# Editing a minibinder against General stress protein 14

The binder covered a surface made mostly of loops on General stress protein 14, from the Terrabacteria group. Backbone groups and small polar side chains lay there beside aromatic rings and methionine. The binder was a 91-residue helical miniprotein. All structures were computed, and each outcome reflects a predicted assessment of the interface, not a measured affinity.

Target sequence: MTTTAVLLFHPHLDASRVNARLAQAARSAGTPERPLEVRDMYGLYPDFRIDVAAEHAVLEACDRIVLQFPMYWYSSPALLKQWEDDVLTYGWAYGPAGTALHGKELALAVSSGSSAENYTHSGSVHYGPHELLRPFQATSGLIGTRFITPFITAGTMGLADEELAERAQAYTTWLAAPDHPELGVFE

Starting binder sequence: SDDEDDRRRNRRFFRSLRGLSREEREAAELKYVRELVRLQKRRKAERAEELARRAARGGGPTRAERRRDERERRREDRLHGLIEYLSQQFN

Backbone model:
């Protein structure tokens, strides 16, 4: 039995088209054999006062951690950083006795407004999406999780409704998969 | 110039947000970012046609073409940045 926690970090979920639709798909992806919970983190912590014990309990109970967020400044919205700072404590997440997350999967589901060709060495961004996400991969290494190849949705401002629906279905399928490839250190 | 036209269009847009409610501002921003995405697609298509004509001609880009390419690259970078900035809340 694989239990998945999808931690959604969107500061304006009521304005979201893409992350709201992906969250809807995620809520429908769980089964009794593979339970899945979607947690609206900005809804839980609008004041950035994170309940660390509650977060530890959620993470201890799951096998797969999915961080779902829109790209803000080629990284994440601020609450995700606050969550990392508060929740990934010495002696729990890392350090000699800090083994609470060892062997769990860590996966990112990231969306961005401009087209995929911009996220290349020759494109306007000059870095691929995996390169922009390296700080998360480095964090994964320190806390002992398996860093899964990210689920990337680029070009979101140009997606037709049908394309968004296809992407949402792909997300459901990806969440339901029993196994995912890890992202190599420089892949 | 084309760069001056872009700057004027963007200034006009941001001025138009003054005094709007949150909901009105969000609607205007979404509409504008979608227009910018369509503009980006048009410019990429025009660029692809230009590169195809140069390939048929052969000989690589002229000095004038290289200078134009550098200006166009900077324009593309600024357009991409604005699309990302305005789209964050709608992702």
């Amino acid at each position: 039995m694989t239990t998945t926690a999808v931690l959604l970090f969107h500061p304006h979920l009521d304005a979201s088209r893409v992350n709201a639709r992906l969250a809807q798909a995620a809520r429908s992806a769980g089964t009794p054999e593979r339970p899945l919970e979607v947690r609206d983190m900005y809804g839980l912590y609008p004041d950035f006062r994170i309940d660390v014990a509650a977060e530890h309990a959620v993470l201890e109970a799951c096998d797969r951690i999915v961080l779902q967020f829109p790209m803000y400044w080629y990284s994440s919205p601020a609450l995700l950083k606050q969550w990392e700072d508060d929740v990934l404590t010495y002696g729990w997440a890392y350090g000699p006795a800090g083994t609470a997350l060892h062997g769990k999967e860590l996966a990112l589901a990231v969306s961005s407004g401009s087209s995929a060709e911009n996220y290349t060495h020759s494109g306007s961004v000059h870095y691929g999406p995996h390169e922009l996400l390296r700080p998360f991969q480095a964090t994964s290494g320190l806390i002992g999780t398996r860093f899964i190849t990210p689920f990337i949705t680029a070009g979101t401002m140009g997606l037709a409704d049908e394309e968004l629906a296809e992407r949402a279905q792909a997300y459901t399928t990806w969440l339901a998969a029993p196994d995912h490839p890890e992202l190599g250190v420089f892949e | 110039s084309d760069d001056e036209d872009d700057r004027r269009r963007n200034r006009r847009f941001f001025r138009s947000l003054r005094g709007l409610s949150r909901e009105e501002r969000e609607a205007a921003e979404l509409k504008y970012v979608r227009e910018l995405v369509r503009l980006q697609k048009r410019r990429k298509a025009e660029r692809a046609e230009e590169l195809a004509r140069r390939a048929a001609r052969g000989g690589g880009p002229t000095r004038a073409e290289r200078r134009r390419d550098e200006r166009e690259r900077r324009r593309e970078d600024r357009l991409h940045g604005l699309i990302e900035y305005l789209s964050q809340q709608f992702n």

The binder engaged the target through helix 2, helix 3 and its C-terminal residue, N91. Each step edited the reference, the best design up to that point, and was compared with it. Edits carried forward only when a variant became the new reference.

## The C-terminus and neighbouring helices

In step 1, H80N/N91I ranked lower than the starting design. Binder H80, on helix 3, had hydrogen-bonded to target Y74 and S114, while N91 had nestled against target P70, S111 and S112 and bonded to T156. The variant could not be placed reliably on the target, so its contacts were unknown.

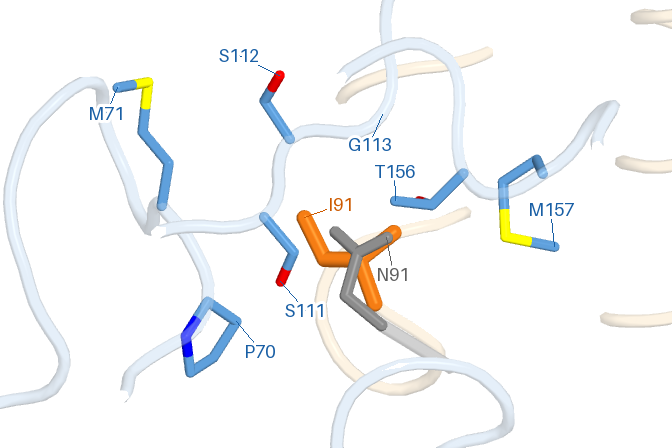
Binder edit N91I, with the old side chain gray, the new one orange, and target residues including P70, S111 and T156 blue. Here and below, any dashes link polar atoms that lie close in one sampled model; the text goes by what most predictions agree on, which may be fewer bonds.

Step 2, Q88E/Q89D/N91I, was predicted to weaken binding greatly. Binder Q88 had rested on target Y72 and bonded to the W73 backbone, and Q89 had lain against target H12. Two neutral amides became acids and the terminal side chain lost its polarity, but no dependable pose emerged to show which mattered.

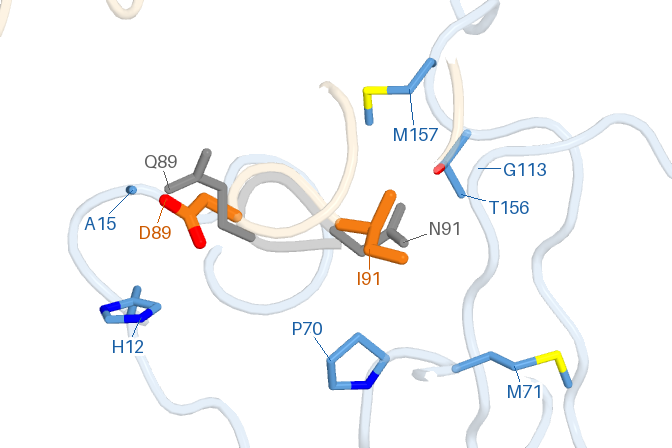
Binder edits N91I and Q89D with target H12, A15, P70 and T156.

R34L/K44R/F90M, in step 3, ranked far lower. On helix 2, R34 had sat near the like-charged target R17, and K44 had formed a salt bridge with target E117. Binder F90 had leaned on target M157. The new arrangement was uncertain; any relief of charge repulsion apparently failed to offset the rest of the change.

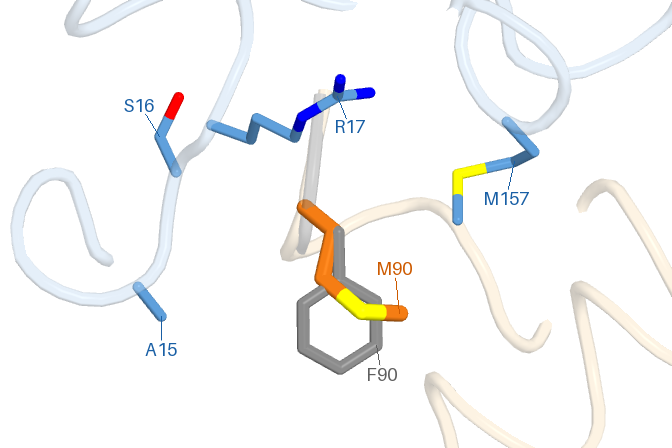
Binder edit F90M with target A15, S16, R17 and M157.

Step 4, Q88M/Q89K, was predicted to improve binding and gave the new reference. Binder M88 stayed against target Y72 and bonded to it through its own backbone, while the bond to W73 disappeared. K89 kept the contact with target H12, reached A15 and made a main-chain hydrogen bond with S16. Binder N91 also gained a bond to target S111, suggesting that the pair seated the C-terminus more closely.

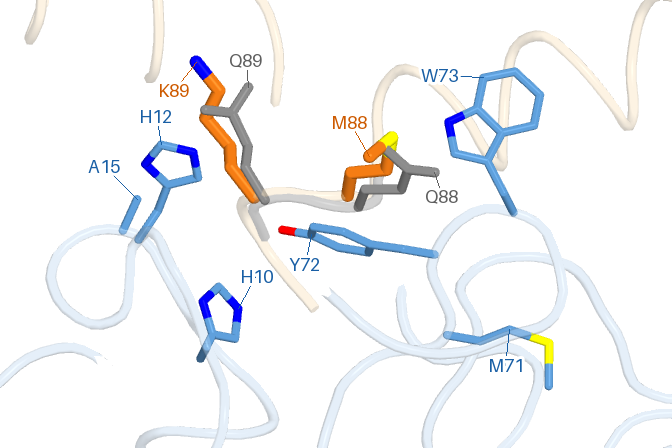
Binder edits Q89K and Q88M with target H12, A15, Y72 and W73.

## Helix 3 and the target's S114 and V125 loops

In step 5, H80F/E84K was predicted to impair binding. Binder H80 had hydrogen-bonded to target Y74 and S114, and E84 to target Y119 and the S114 backbone. F80 instead met target M157, and K84 met W73. Although binder R34 gained a salt bridge with target D161, this seemingly did not compensate for the lost polar network.

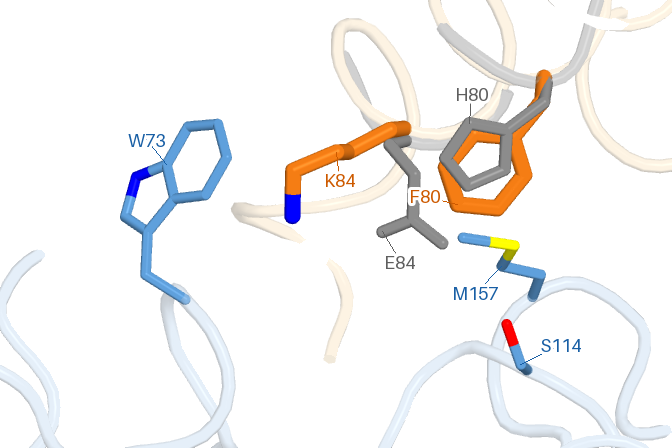
Binder edits H80F and E84K with target W73, S114 and M157, the old binder superposed on the new pose.

R34F/E84S/F90Y/N91E ranked lower in step 6. Binder F34 lay against target R17 and M157, and Y90 added contact with target A15. However, S84 only grazed target S114, probably being too short to make glutamate's hydrogen bonds. Binder E91 bonded to the target G113 backbone but gave up asparagine's bonds to S111 and T156.

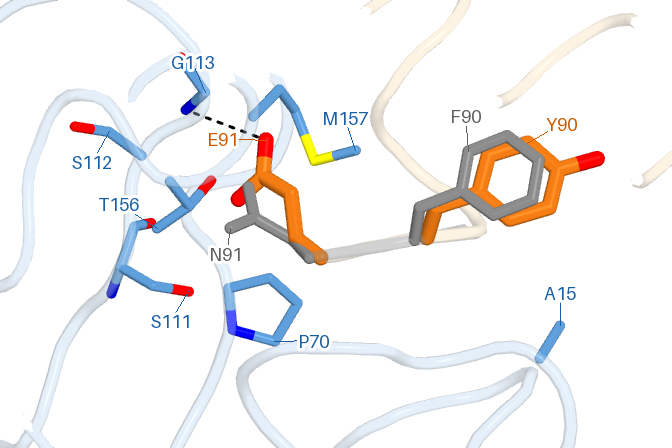
Binder edits N91E and F90Y with target A15, S111, G113 and T156.

Step 7, R34E/D77Y/H80N/M88H, was predicted to be beneficial, and all four edits entered the reference. E34 removed the positive charge near target R17. Y77 exchanged a hydrogen bond to target S124 for packing against V125, a nonpolar partner suited to its ring. N80 retained target S114 and V125, and H88 retained Y72. Less repulsion and new packing may have contributed, though no edit was isolated. The tolerance of H80N here pointed to N91I as the likelier liability in step 1.

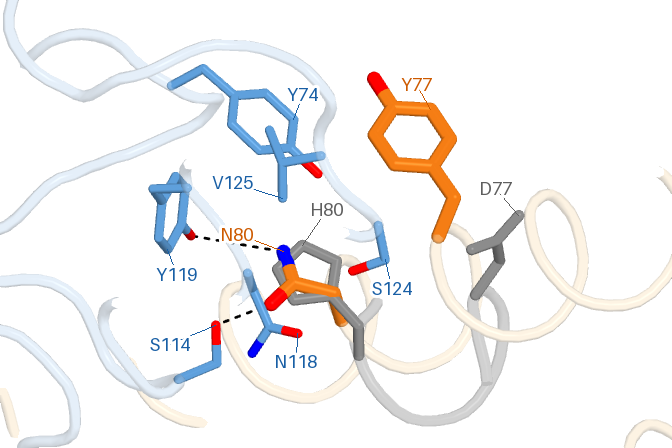
Binder edits H80N and D77Y with target S114, Y119, S124 and V125.

In step 8, Q40L/E76S/Y77K/F90I was predicted to diminish binding sharply. Binder Q40 had bonded to target N118, which a leucine side chain cannot do, whereas E76 had only skimmed target S124. The rings of Y77 and F90 had covered target V125 and M157, respectively. Their loss was a plausible cost, but the modelled complex was too uncertain to confirm it.

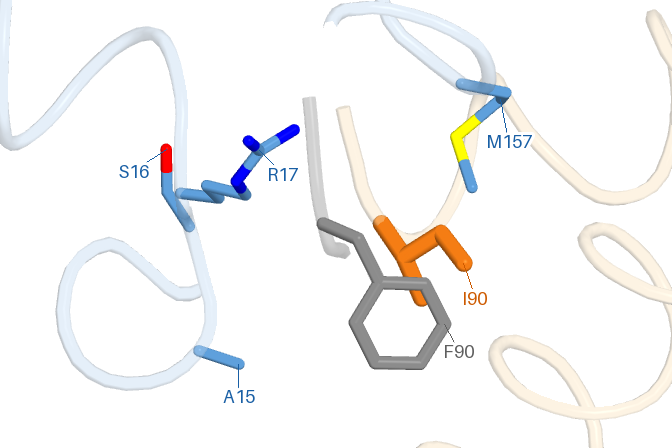
Binder edit F90I with target A15, S16, R17 and M157.

## The pocket around target P70 and T156

E26P/N91P ranked far lower in step 9. Binder E26 had made only glancing contact with target A15, but N91 had bonded to target H10 and S16 through its backbone and to S111 and T156 through its side chain. No trustworthy pose resulted. Proline lacks both a backbone NH and a polar side chain, so it could have disturbed helix 2, the terminus or both.

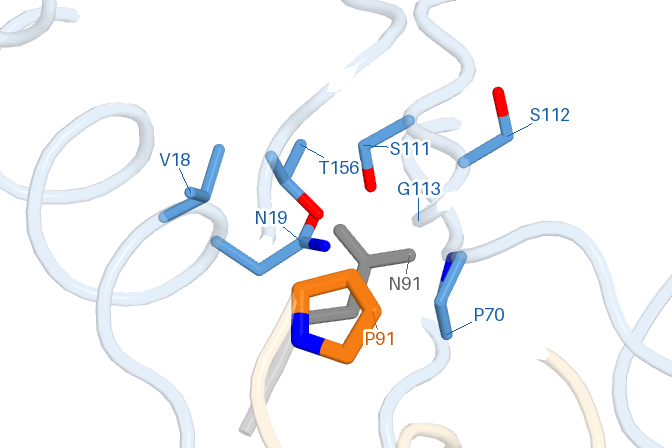
Binder edit N91P with target N19, P70, S111 and T156.

Step 10, E84K/H88L/F90A/N91Y, was predicted to be strongly deleterious. It reversed the charge of binder E84, which had bonded to target G113, S114 and Y119. It also removed the rings lying on target Y72 and M157 and enlarged the terminal residue. With the variant's placement unresolved, these possible costs could not be separated.

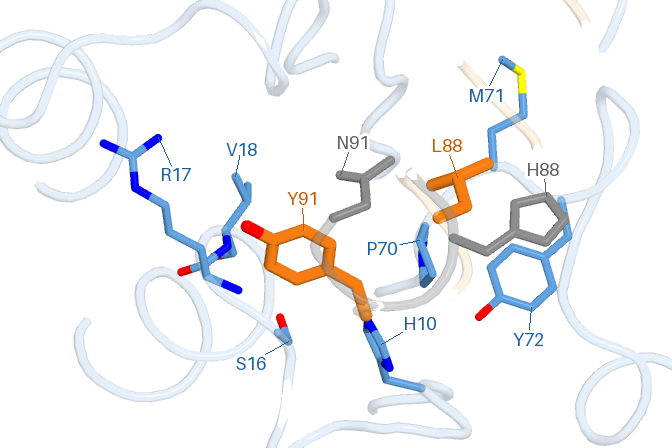
Binder edits N91Y and H88L with target H10, S16, P70 and Y72, the variant superposed on the earlier design's pose.

In step 11, V37L/K44R/H88F/N91I was predicted to weaken binding substantially. Binder L37 still touched target M157, R44 kept the salt bridge to E117, and F88 contacted both Y72 and W73. I91 occupied the pocket and made backbone hydrogen bonds, but the side-chain bonds to target S111 and T156 were gone. Binder I83 and E84 also lost packing. Nonpolar filling appeared to be a poor substitute for the amide.

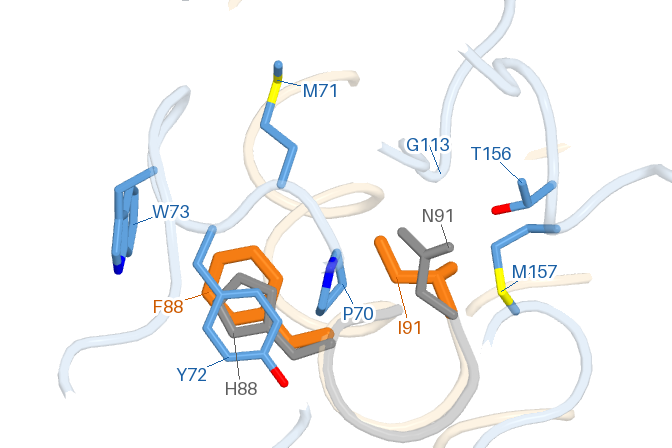
Binder edits N91I and H88F with target P70, Y72, W73 and T156.

## Both ends of the helix 3 contact surface

D3E/R73Q, in step 12, was predicted to be neutral and was not retained. Binder position 3, on helix 1, made no lasting target contact with either side chain. Q73 hydrogen-bonded to the backbone of target S124, a residue R73 had only brushed, yet the added bond did not appreciably shift the ranking.

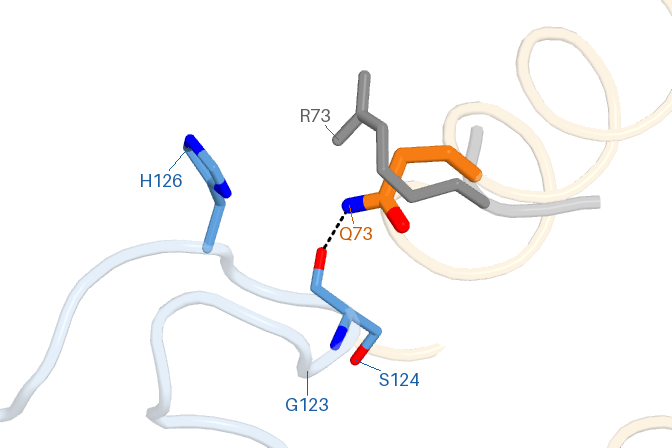
Binder edit R73Q with target G123, S124 and H126.

Step 13, V33A/N80R/F90L/N91E, ranked far lower. Binder V33 and F90, both of which had touched target M157, became smaller, while two hydrogen-bonding asparagines became longer and charged. Packing and polar fit may both have suffered, although no reliable structure was available to show this.

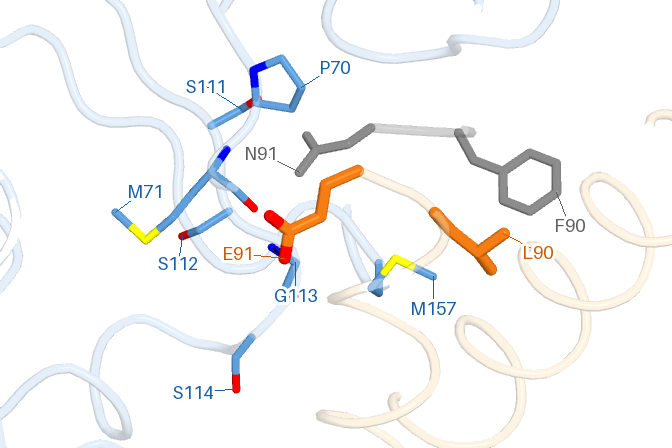
Binder edits N91E and F90L with target P70, S111, G113 and M157.

Y77D/N80H/H88E/N91I was predicted to impair binding severely in step 14. Binder positions 77 and 80, both next to target V125, reverted to their starting residues. An acid replaced the ring on target Y72, and the terminal amide was again removed. The new contacts could not be established, leaving the size of the drop unexplained.

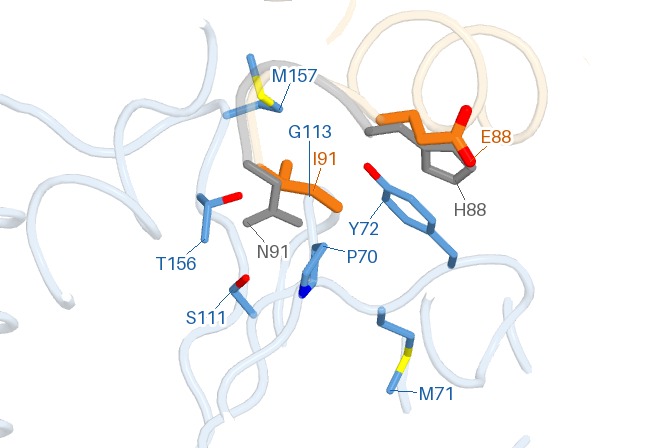
Binder edits N91I and H88E with target P70, Y72, S111 and T156.

In step 15, K44G/R54Q/R73Q was predicted to boost binding, and the variant became the reference. Binder Q73 again bonded to the target S124 backbone, and now also lay against H126 and hydrogen-bonded to it. G44 gave up lysine's contacts with target S115, E117 and N118, and position 54 had no persistent contact before or after. The E117 salt bridge thus seemed dispensable. Given step 12, the gain could not be assigned to R73Q alone.

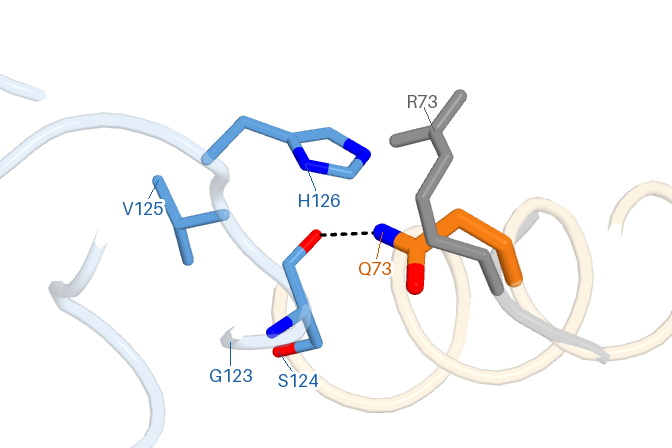
Binder edit R73Q with target G123, S124, V125 and H126.

## The whole interface

The step 15 design was the best overall, ranking far higher than the start with a confidently predicted interface. It carried R34E/K44G/R54Q/R73Q/D77Y/H80N/Q88H/Q89K.

Final binder sequence: SDDEDDRRRNRRFFRSLRGLSREEREAAELKYVEELVRLQKRRGAERAEELARQAARGGGPTRAERRRDEREQRREYRLNGLIEYLSHKFN

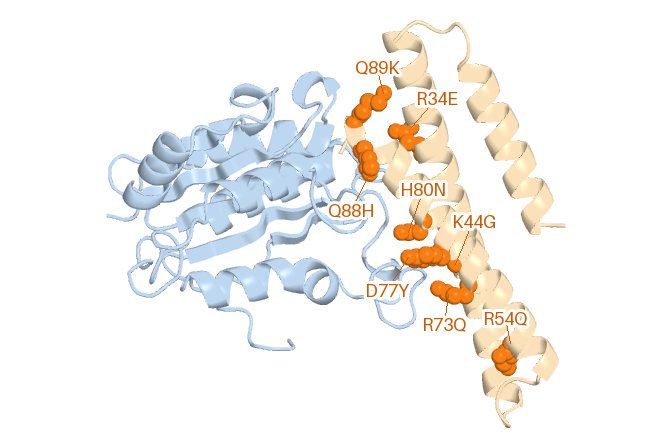
The final complex, with the target pale blue, the binder pale orange and side chains that differ from the start as orange spheres.

The predictions favored an interface carried by helix 3 and the C-terminus. Its core was a small neutral amide at binder position 91, bonding to target S111 and T156; phenylalanine at 90, against target M157; and glutamate at 84, accepting hydrogen bonds from target G113, S114 and Y119. Every variant altering one of these ranked lower, although always alongside other edits.

Around that core, the favored binder placed glutamine at 73 by target H126, an aromatic ring at 77 on V125, and a hydrogen-bonding side chain at 80 by S114. Histidine or methionine at 88 suited target Y72, and lysine at 89 suited H12. The predictions argued against nonpolar, bulky or acidic replacements at binder position 91, loss of the ring at 90, and a short or positively charged side chain at 84.